# Tuning a minibinder against a DUF3293 protein

The target is a DUF3293 domain-containing protein from Acetobacteraceae.

Target sequence: MNARLIRAFRATAYEAEGAVARIGRRSPALDALLARHGVRRAGFITAWNPLSRAMPWGWNDRMQDRLREAVAVRVIGEGWGRGRAWAEHHLLVEGEPARLQGLARRFRQHAIVMVERGRPARLLAA

Starting binder: DPGSDWSEEEEKEYKRVLKKIKKMVKKIKKARGKDPEKFNKYLKDLKNFLGGPYPLDVDMVLFGD

The two are predicted to dock like this:
Amino acid sequence: MNARLIRAFRATAYEAEGAVARIGRRSPALDALLARHGVRRAGFITAWNPLSRAMPWGWNDRMQDRLREAVAVRVIGEGWGRGRAWAEHHLLVEGEPARLQGLARRFRQHAIVMVERGRPARLLAA
Amino acid sequence: DPGSDWSEEEEKEYKRVLKKIKKMVKKIKKARGKDPEKFNKYLKDLKNFLGGPYPLDVDMVLFGD
Repeated sequence: MNARLIRAFRATAYEAEGAVARIGRRSPALDALLARHGVRRAGFITAWNPLSRAMPWGWNDRMQDRLREAVAVRVIGEGWGRGRAWAEHHLLVEGEPARLQGLARRFRQHAIVMVERGRPARLLAA
Repeated sequence: DPGSDWSEEEEKEYKRVLKKIKKMVKKIKKARGKDPEKFNKYLKDLKNFLGGPYPLDVDMVLFGD
């Protein structure tokens, strides 16, 4: 991942079910969401825009449906990663980092955003 | 077929769409600073082709990886 891409990830607000995470920051709302679902950790994962290359909405929507099918029962929320001039749909998926990183690679994603109860959100390369 | 479970049809569509976007971006770059009407038209064409609820950052499309 190049520096421009890392800056874009770091500038993104990752929202699920009204709770917002930012890389390097703790989020009491995310902690509460995880607690309500009885999970310790989850990851924001998308199938949109593989390799960070803009794709048409319809194509992105179809790929996100494939991601949803692959992770169905582990989904604890969904929402949007929003930057200054872009947005991508994400699922918030319960799981261990290595499993979620593997899933991200299957959908040609550069990284995931991991959240754990009481800890800052982390950018993990796929 | 490295690191992907995509079908042959999905791979073909992905590559075709990327080629079309590359072609559209080339037209935008060629018009920039030379023909404001074509520049604005080609930008609009790209935004319409991508669709969705949010405008994409043209700089990320033009100068991204």

Every structure and binding effect described here is computed, and none has been measured.

## Step 1: P55E

P55E leaves predicted binding essentially unchanged, so the starting design remains the parent. The binder's loop proline only grazes target A85 and W86, and glutamate grazes just A85. With so little contact, there is probably little to lose here.

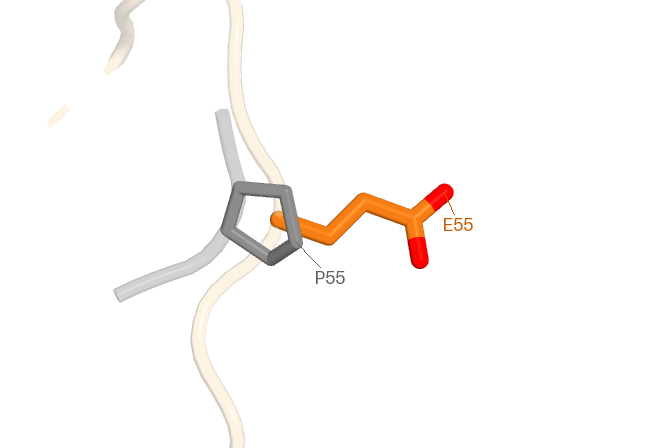
P55E, with the old side chain gray and the new one orange; target residues, blue in other close-ups, are too distant to be drawn. Dashes in these pictures mark polar contacts in a single prediction; the text follows the consensus of the predictions, so the two can differ.

## Step 2: D5E, E11Q, Y14I

Together, D5E, E11Q and Y14I bring a large predicted loss and are dropped. In the parent, binder D5 and E11 form salt bridges with target R106 and R108, respectively, while Y14 on the binder's first helix rests against target P50, M55 and W59. The variant cannot be placed reliably on the target, so there are no new contacts to inspect, and any of the mutations could be responsible.

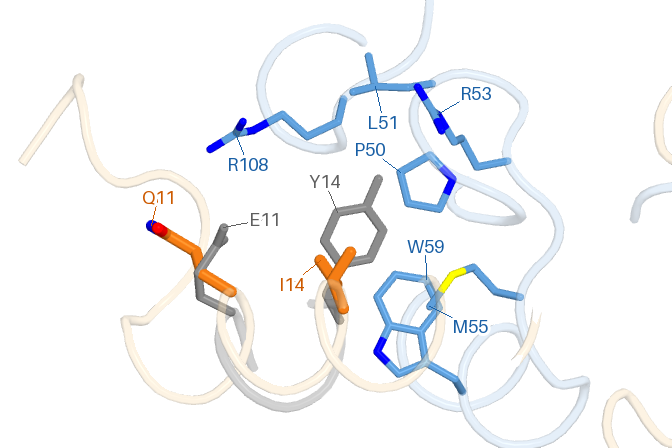
Y14I and E11Q, shown with target P50, M55, W59 and R108.

## Step 3: E11W, L56H

With E11W and L56H, computed binding holds steady and the parent stays. Tryptophan gives up the salt bridge to target R108 but lies against that arginine, a common arrangement for aromatic rings that may offset the loss. In the binder's loop, histidine meets target A85 more fully than leucine does.

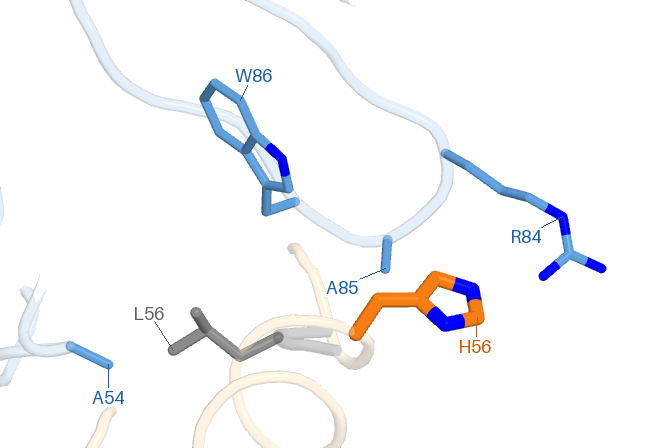
L56H near target A54, R84, A85 and W86.

## Step 4: W6F, Y54P

Predicted affinity is about the same with W6F and Y54P, and neither is kept. Phenylalanine reaches the same target residues as tryptophan (P50, W59, M63 and R108), suggesting that a smaller ring suffices. Proline loses the tyrosine's contact with target R82 and only brushes A87, at no evident net cost.

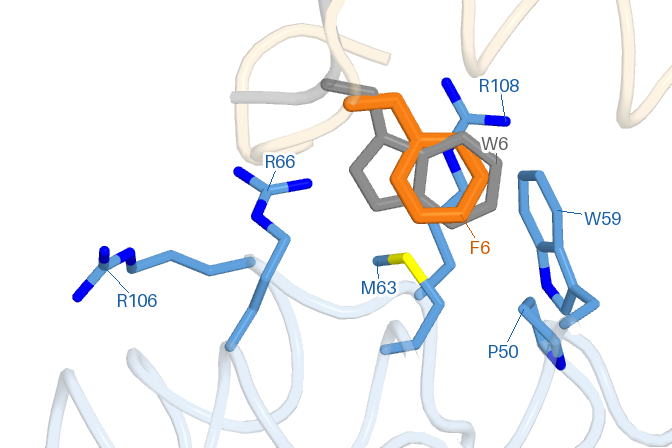
W6F among target P50, W59, M63 and R108.

## Step 5: S4W

S4W gives neither a predicted gain nor a loss, and the parent stands. Serine, in the binder's opening loop, touches target R108 and hydrogen-bonds to it. Tryptophan instead leans on target R66, R106 and F107, with a backbone hydrogen bond to R106. One set of contacts seems to substitute for the other.

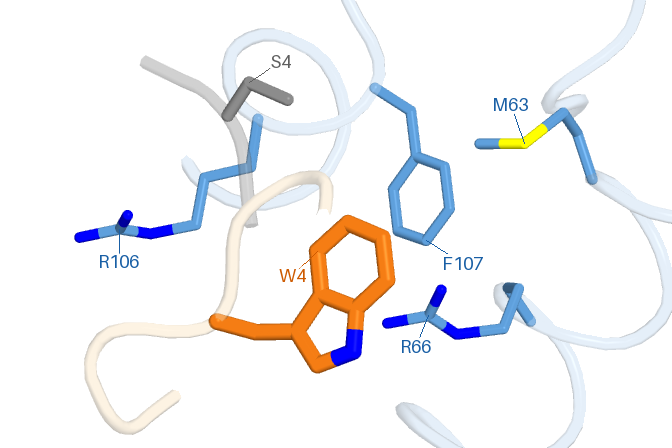
S4W beside target R66, R106 and F107, with the old binder laid onto the new pose.

## Step 6: Y14L, L50F, F63Q

Combining Y14L, L50F and F63Q leaves computed binding level, so the parent is retained. Leucine preserves the tyrosine's contacts with target P50, M55 and W59, so this hydrophobic patch apparently does not demand a ring. On the binder's second helix, F50 keeps the backbone hydrogen bond to target W57 and adds contact with A54. Binder position 63 merely skims target R4 before and after.

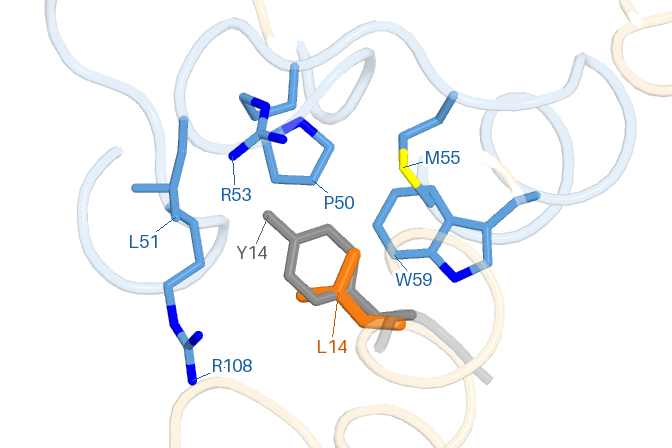
Y14L with target P50, M55 and W59.

## Step 7: V17S, L18Y

Computed binding goes up with V17S and L18Y, and this variant becomes the parent. Both sit on the binder's first helix. Serine touches target M55 and P56 just as valine does, while tyrosine keeps leucine's contact with target R53 but loses M55. Elsewhere, binder E10 gains contact with target M63. A ring against arginine may help, but the contacts do not clearly explain the gain, and neither mutation can take sole credit.

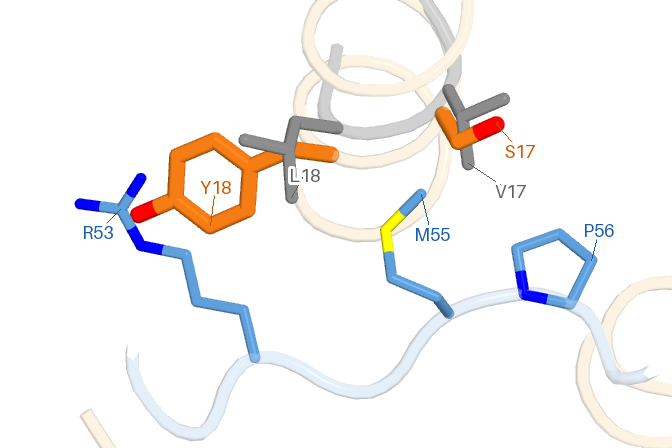
V17S and L18Y facing target R53, M55 and P56.

## Step 8: G3S, Y14I, L50W

Predicted binding is sharply reduced by G3S, Y14I and L50W, which are discarded. In this parent, binder Y14 supplements its hydrophobic contacts with hydrogen bonds to target R53 and the P50 backbone. Binder L50 lies against target A54 and M55, while binder G3 hardly reaches target R106. No trustworthy bound structure emerges for the variant. Y14I, shared with step 2, is a suspect, though the bulky tryptophan could also contribute.

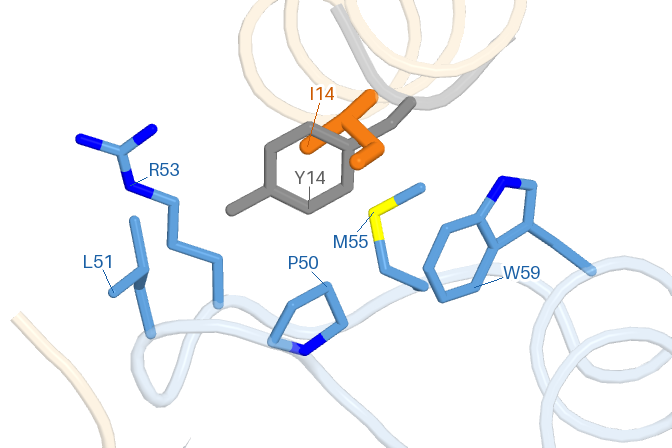
Y14I, shown with target P50, R53, M55 and W59.

## Step 9: Y54I

Y54I is inferior by the score and is not carried forward. In the current parent, this loop tyrosine hydrogen-bonds to target N49 and N60. Isoleucine's side chain cannot do so, and only grazes target A85 and W86. The binder shifts, picking up contacts with target A54 and A8 that apparently fail to compensate. Proline may be tolerated in step 4 because the tyrosine in that parent has no such bonds to lose.

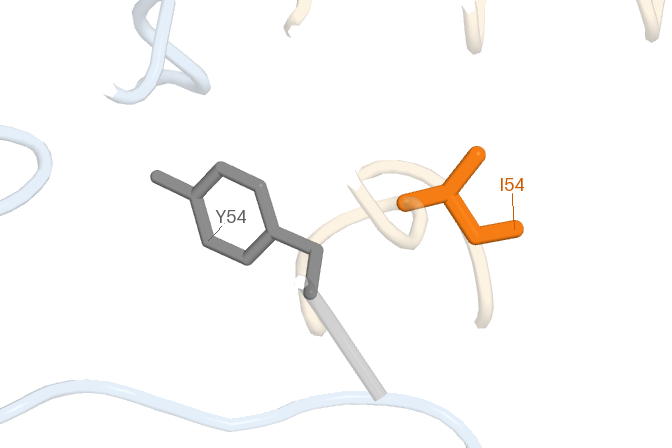
Y54I, with the old binder laid onto the new pose and no target residue near enough to draw.

## Step 10: F49I, L50F

F49I with L50F makes no real difference to predicted affinity, and the parent stays. Isoleucine largely loses the ring's contact with target P56. Binder F50, like leucine, touches target A54 and M55 and bonds to the W57 backbone. That bond uses only main-chain atoms, which may explain why it survives the swap.

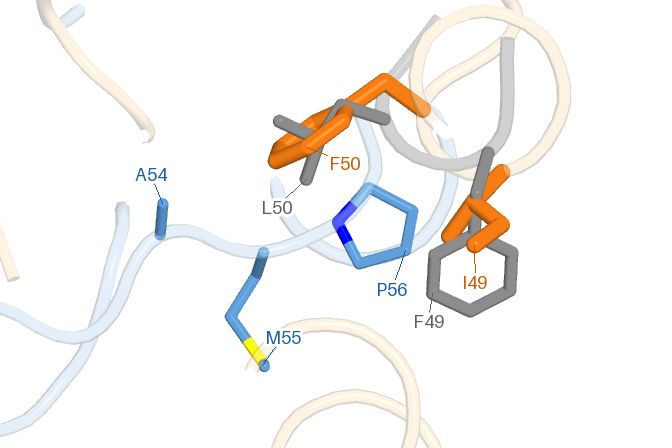
L50F and F49I beside target A54, M55 and P56.

## Step 11: S17R, D65N

Predicted affinity is lower with S17R and D65N, so both are dropped. Arginine retains serine's contacts with target M55 and P56 but brings a positive charge close to target R62. Binder position 65 makes no lasting contact in either form, so repulsion is the likelier cause, although it is not tested alone.

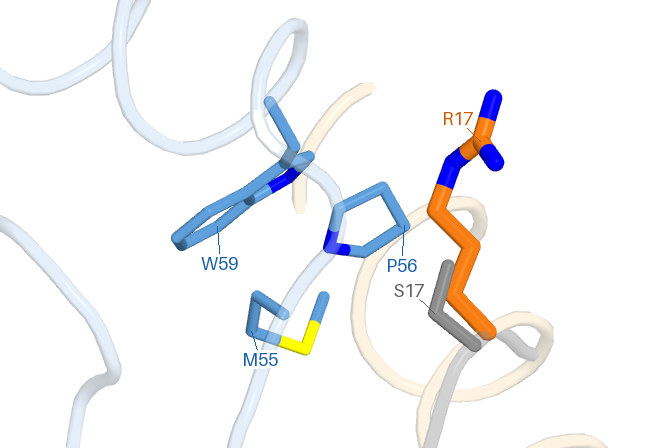
S17R near target M55, P56 and W59.

## Step 12: F49L

After F49L, predicted binding is about unchanged, and the parent remains. Leucine only brushes target P56, where phenylalanine sits firmly. As step 10 also suggests, this contact seems to contribute little.

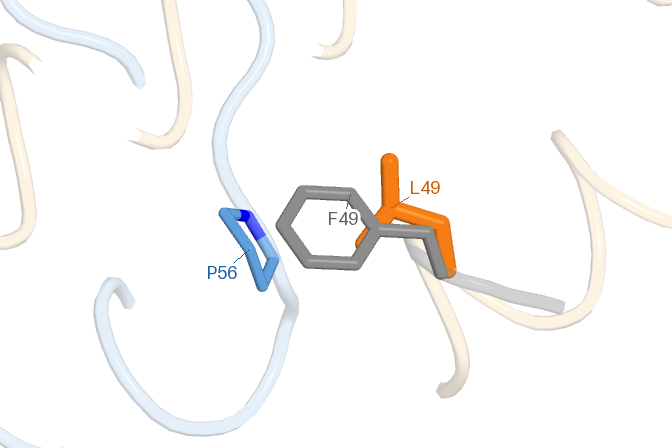
F49L next to target P56.

## Step 13: G52W, L56S

The pair G52W and L56S roughly ties with the parent by the score and is not adopted. Tryptophan reaches target W57 and W80, whereas glycine scarcely meets W57. Serine trades leucine's contact with target W86 for contact with A85 and a hydrogen bond to its backbone. These new loop contacts bring no net predicted benefit.

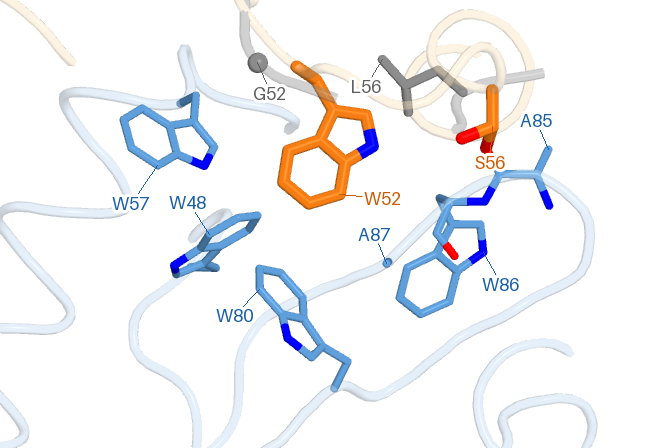
L56S and G52W with target W57, W80, A85 and W86.

## Step 14: E11V, Y14I

Computed binding goes down steeply with E11V and Y14I, and the parent is kept. The mutations remove the acid that pairs with target R108 and the ring covering target P50, M55 and W59. Again, the variant's placement is too uncertain to interpret.

Y14I is common to steps 2, 8 and 14, while leucine is tolerated in step 6. Isoleucine branches next to the backbone, which may suit the helix or the patch poorly. This remains an inference, since Y14I has other mutations alongside it in each case.

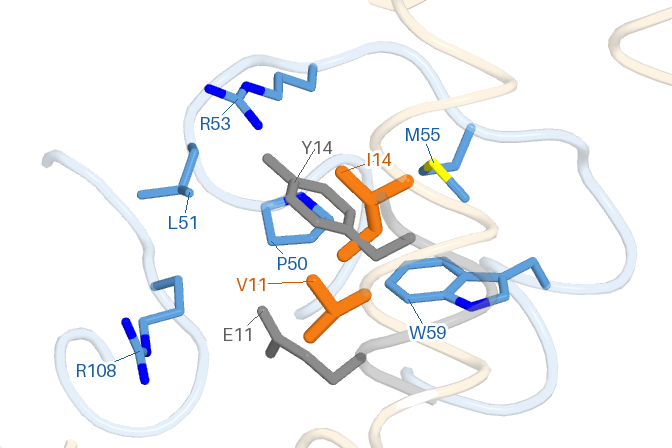
Y14I and E11V, shown with target P50, M55, W59 and R108.

## Step 15: Y18L, L43Q, F63I

A large predicted gain follows Y18L, L43Q and F63I, making this variant the parent. In the binder's tail, F63 has no stable contact, but I63 nestles against target R4, L5 and S52 and makes a backbone hydrogen bond to N2. The restored binder L18 still touches target R53, and binder position 43 has no consistent partner before or after.

Binder I21 and L50 also gain contacts with target M55 and P56, respectively, although binder K22 now approaches the similarly charged target R53. Anchoring of the tail is a plausible explanation, but the mutations are not separated.

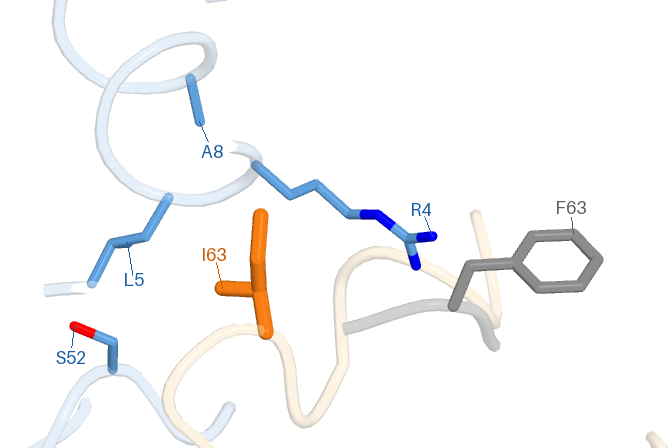
F63I with target R4, L5, A8 and S52, the old binder laid onto the new pose.

## Step 16: G52V

G52V improves predicted binding and is carried forward. Valine settles against target W57, which glycine hardly reaches, and binder Y54 gains contact with target A85. A compact hydrophobic group may cover the ring while stiffening the loop. Tryptophan also reaches W57 in step 13 without a gain, so size may matter, though that variant has another parent and a second mutation.

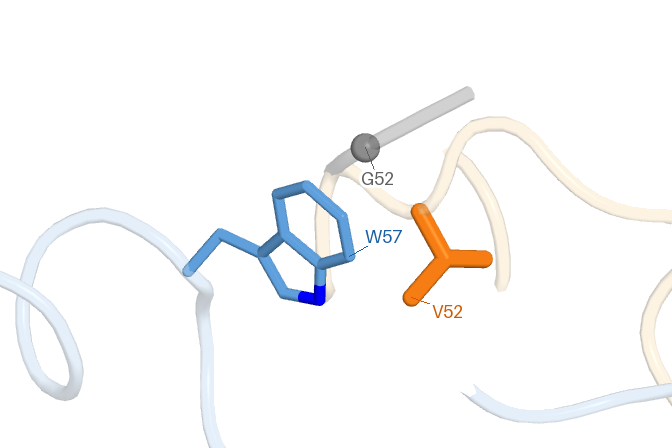
G52V beside target W57.

## What this target wants from a binder

The best design comes from step 16. It carries V17S, L43Q, G52V and F63I, has a confidently modelled interface, and shows far higher predicted affinity than the start.

Final binder: DPGSDWSEEEEKEYKRSLKKIKKMVKKIKKARGKDPEKFNKYQKDLKNFLGVPYPLDVDMVLIGD

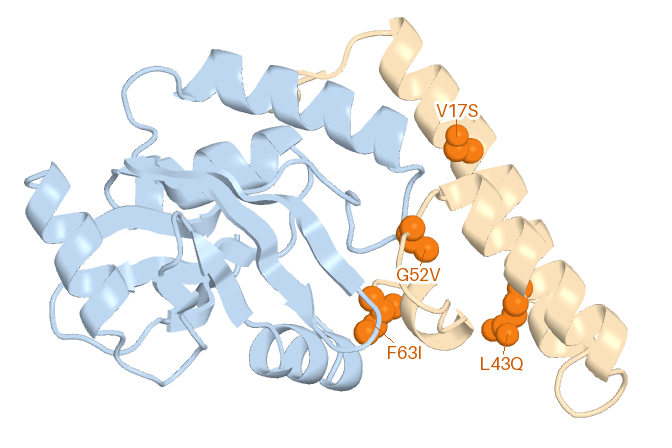
The final complex, with the target pale blue, the binder pale orange and side chains that differ from the start as orange spheres.

The predictions favor hydrophobic coverage of target P50, M55, W59 and M63 by binder positions 6 and 14. Tryptophan or phenylalanine serves at 6, and tyrosine or leucine at 14. Around them, the binder's acidic D5, E10, E11 and E13 pair with target R106, R66, R108 and R62, respectively, although position 11 also tolerates tryptophan.

Further along the binder, they favor leucine or phenylalanine at 50, whose backbone bonds to target W57, valine at 52 against the same tryptophan, and tyrosine at 54. The best design also has a small serine at 17 and isoleucine at 63, in a tail held by backbone hydrogen bonds to target N2, S52 and A54.

The predictions argue against isoleucine at binder position 54 and, on evidence from combined mutations, against isoleucine at 14 and a positive charge at 17. Binder positions 4, 49, 55 and 56 appear forgiving of the substitutions tried.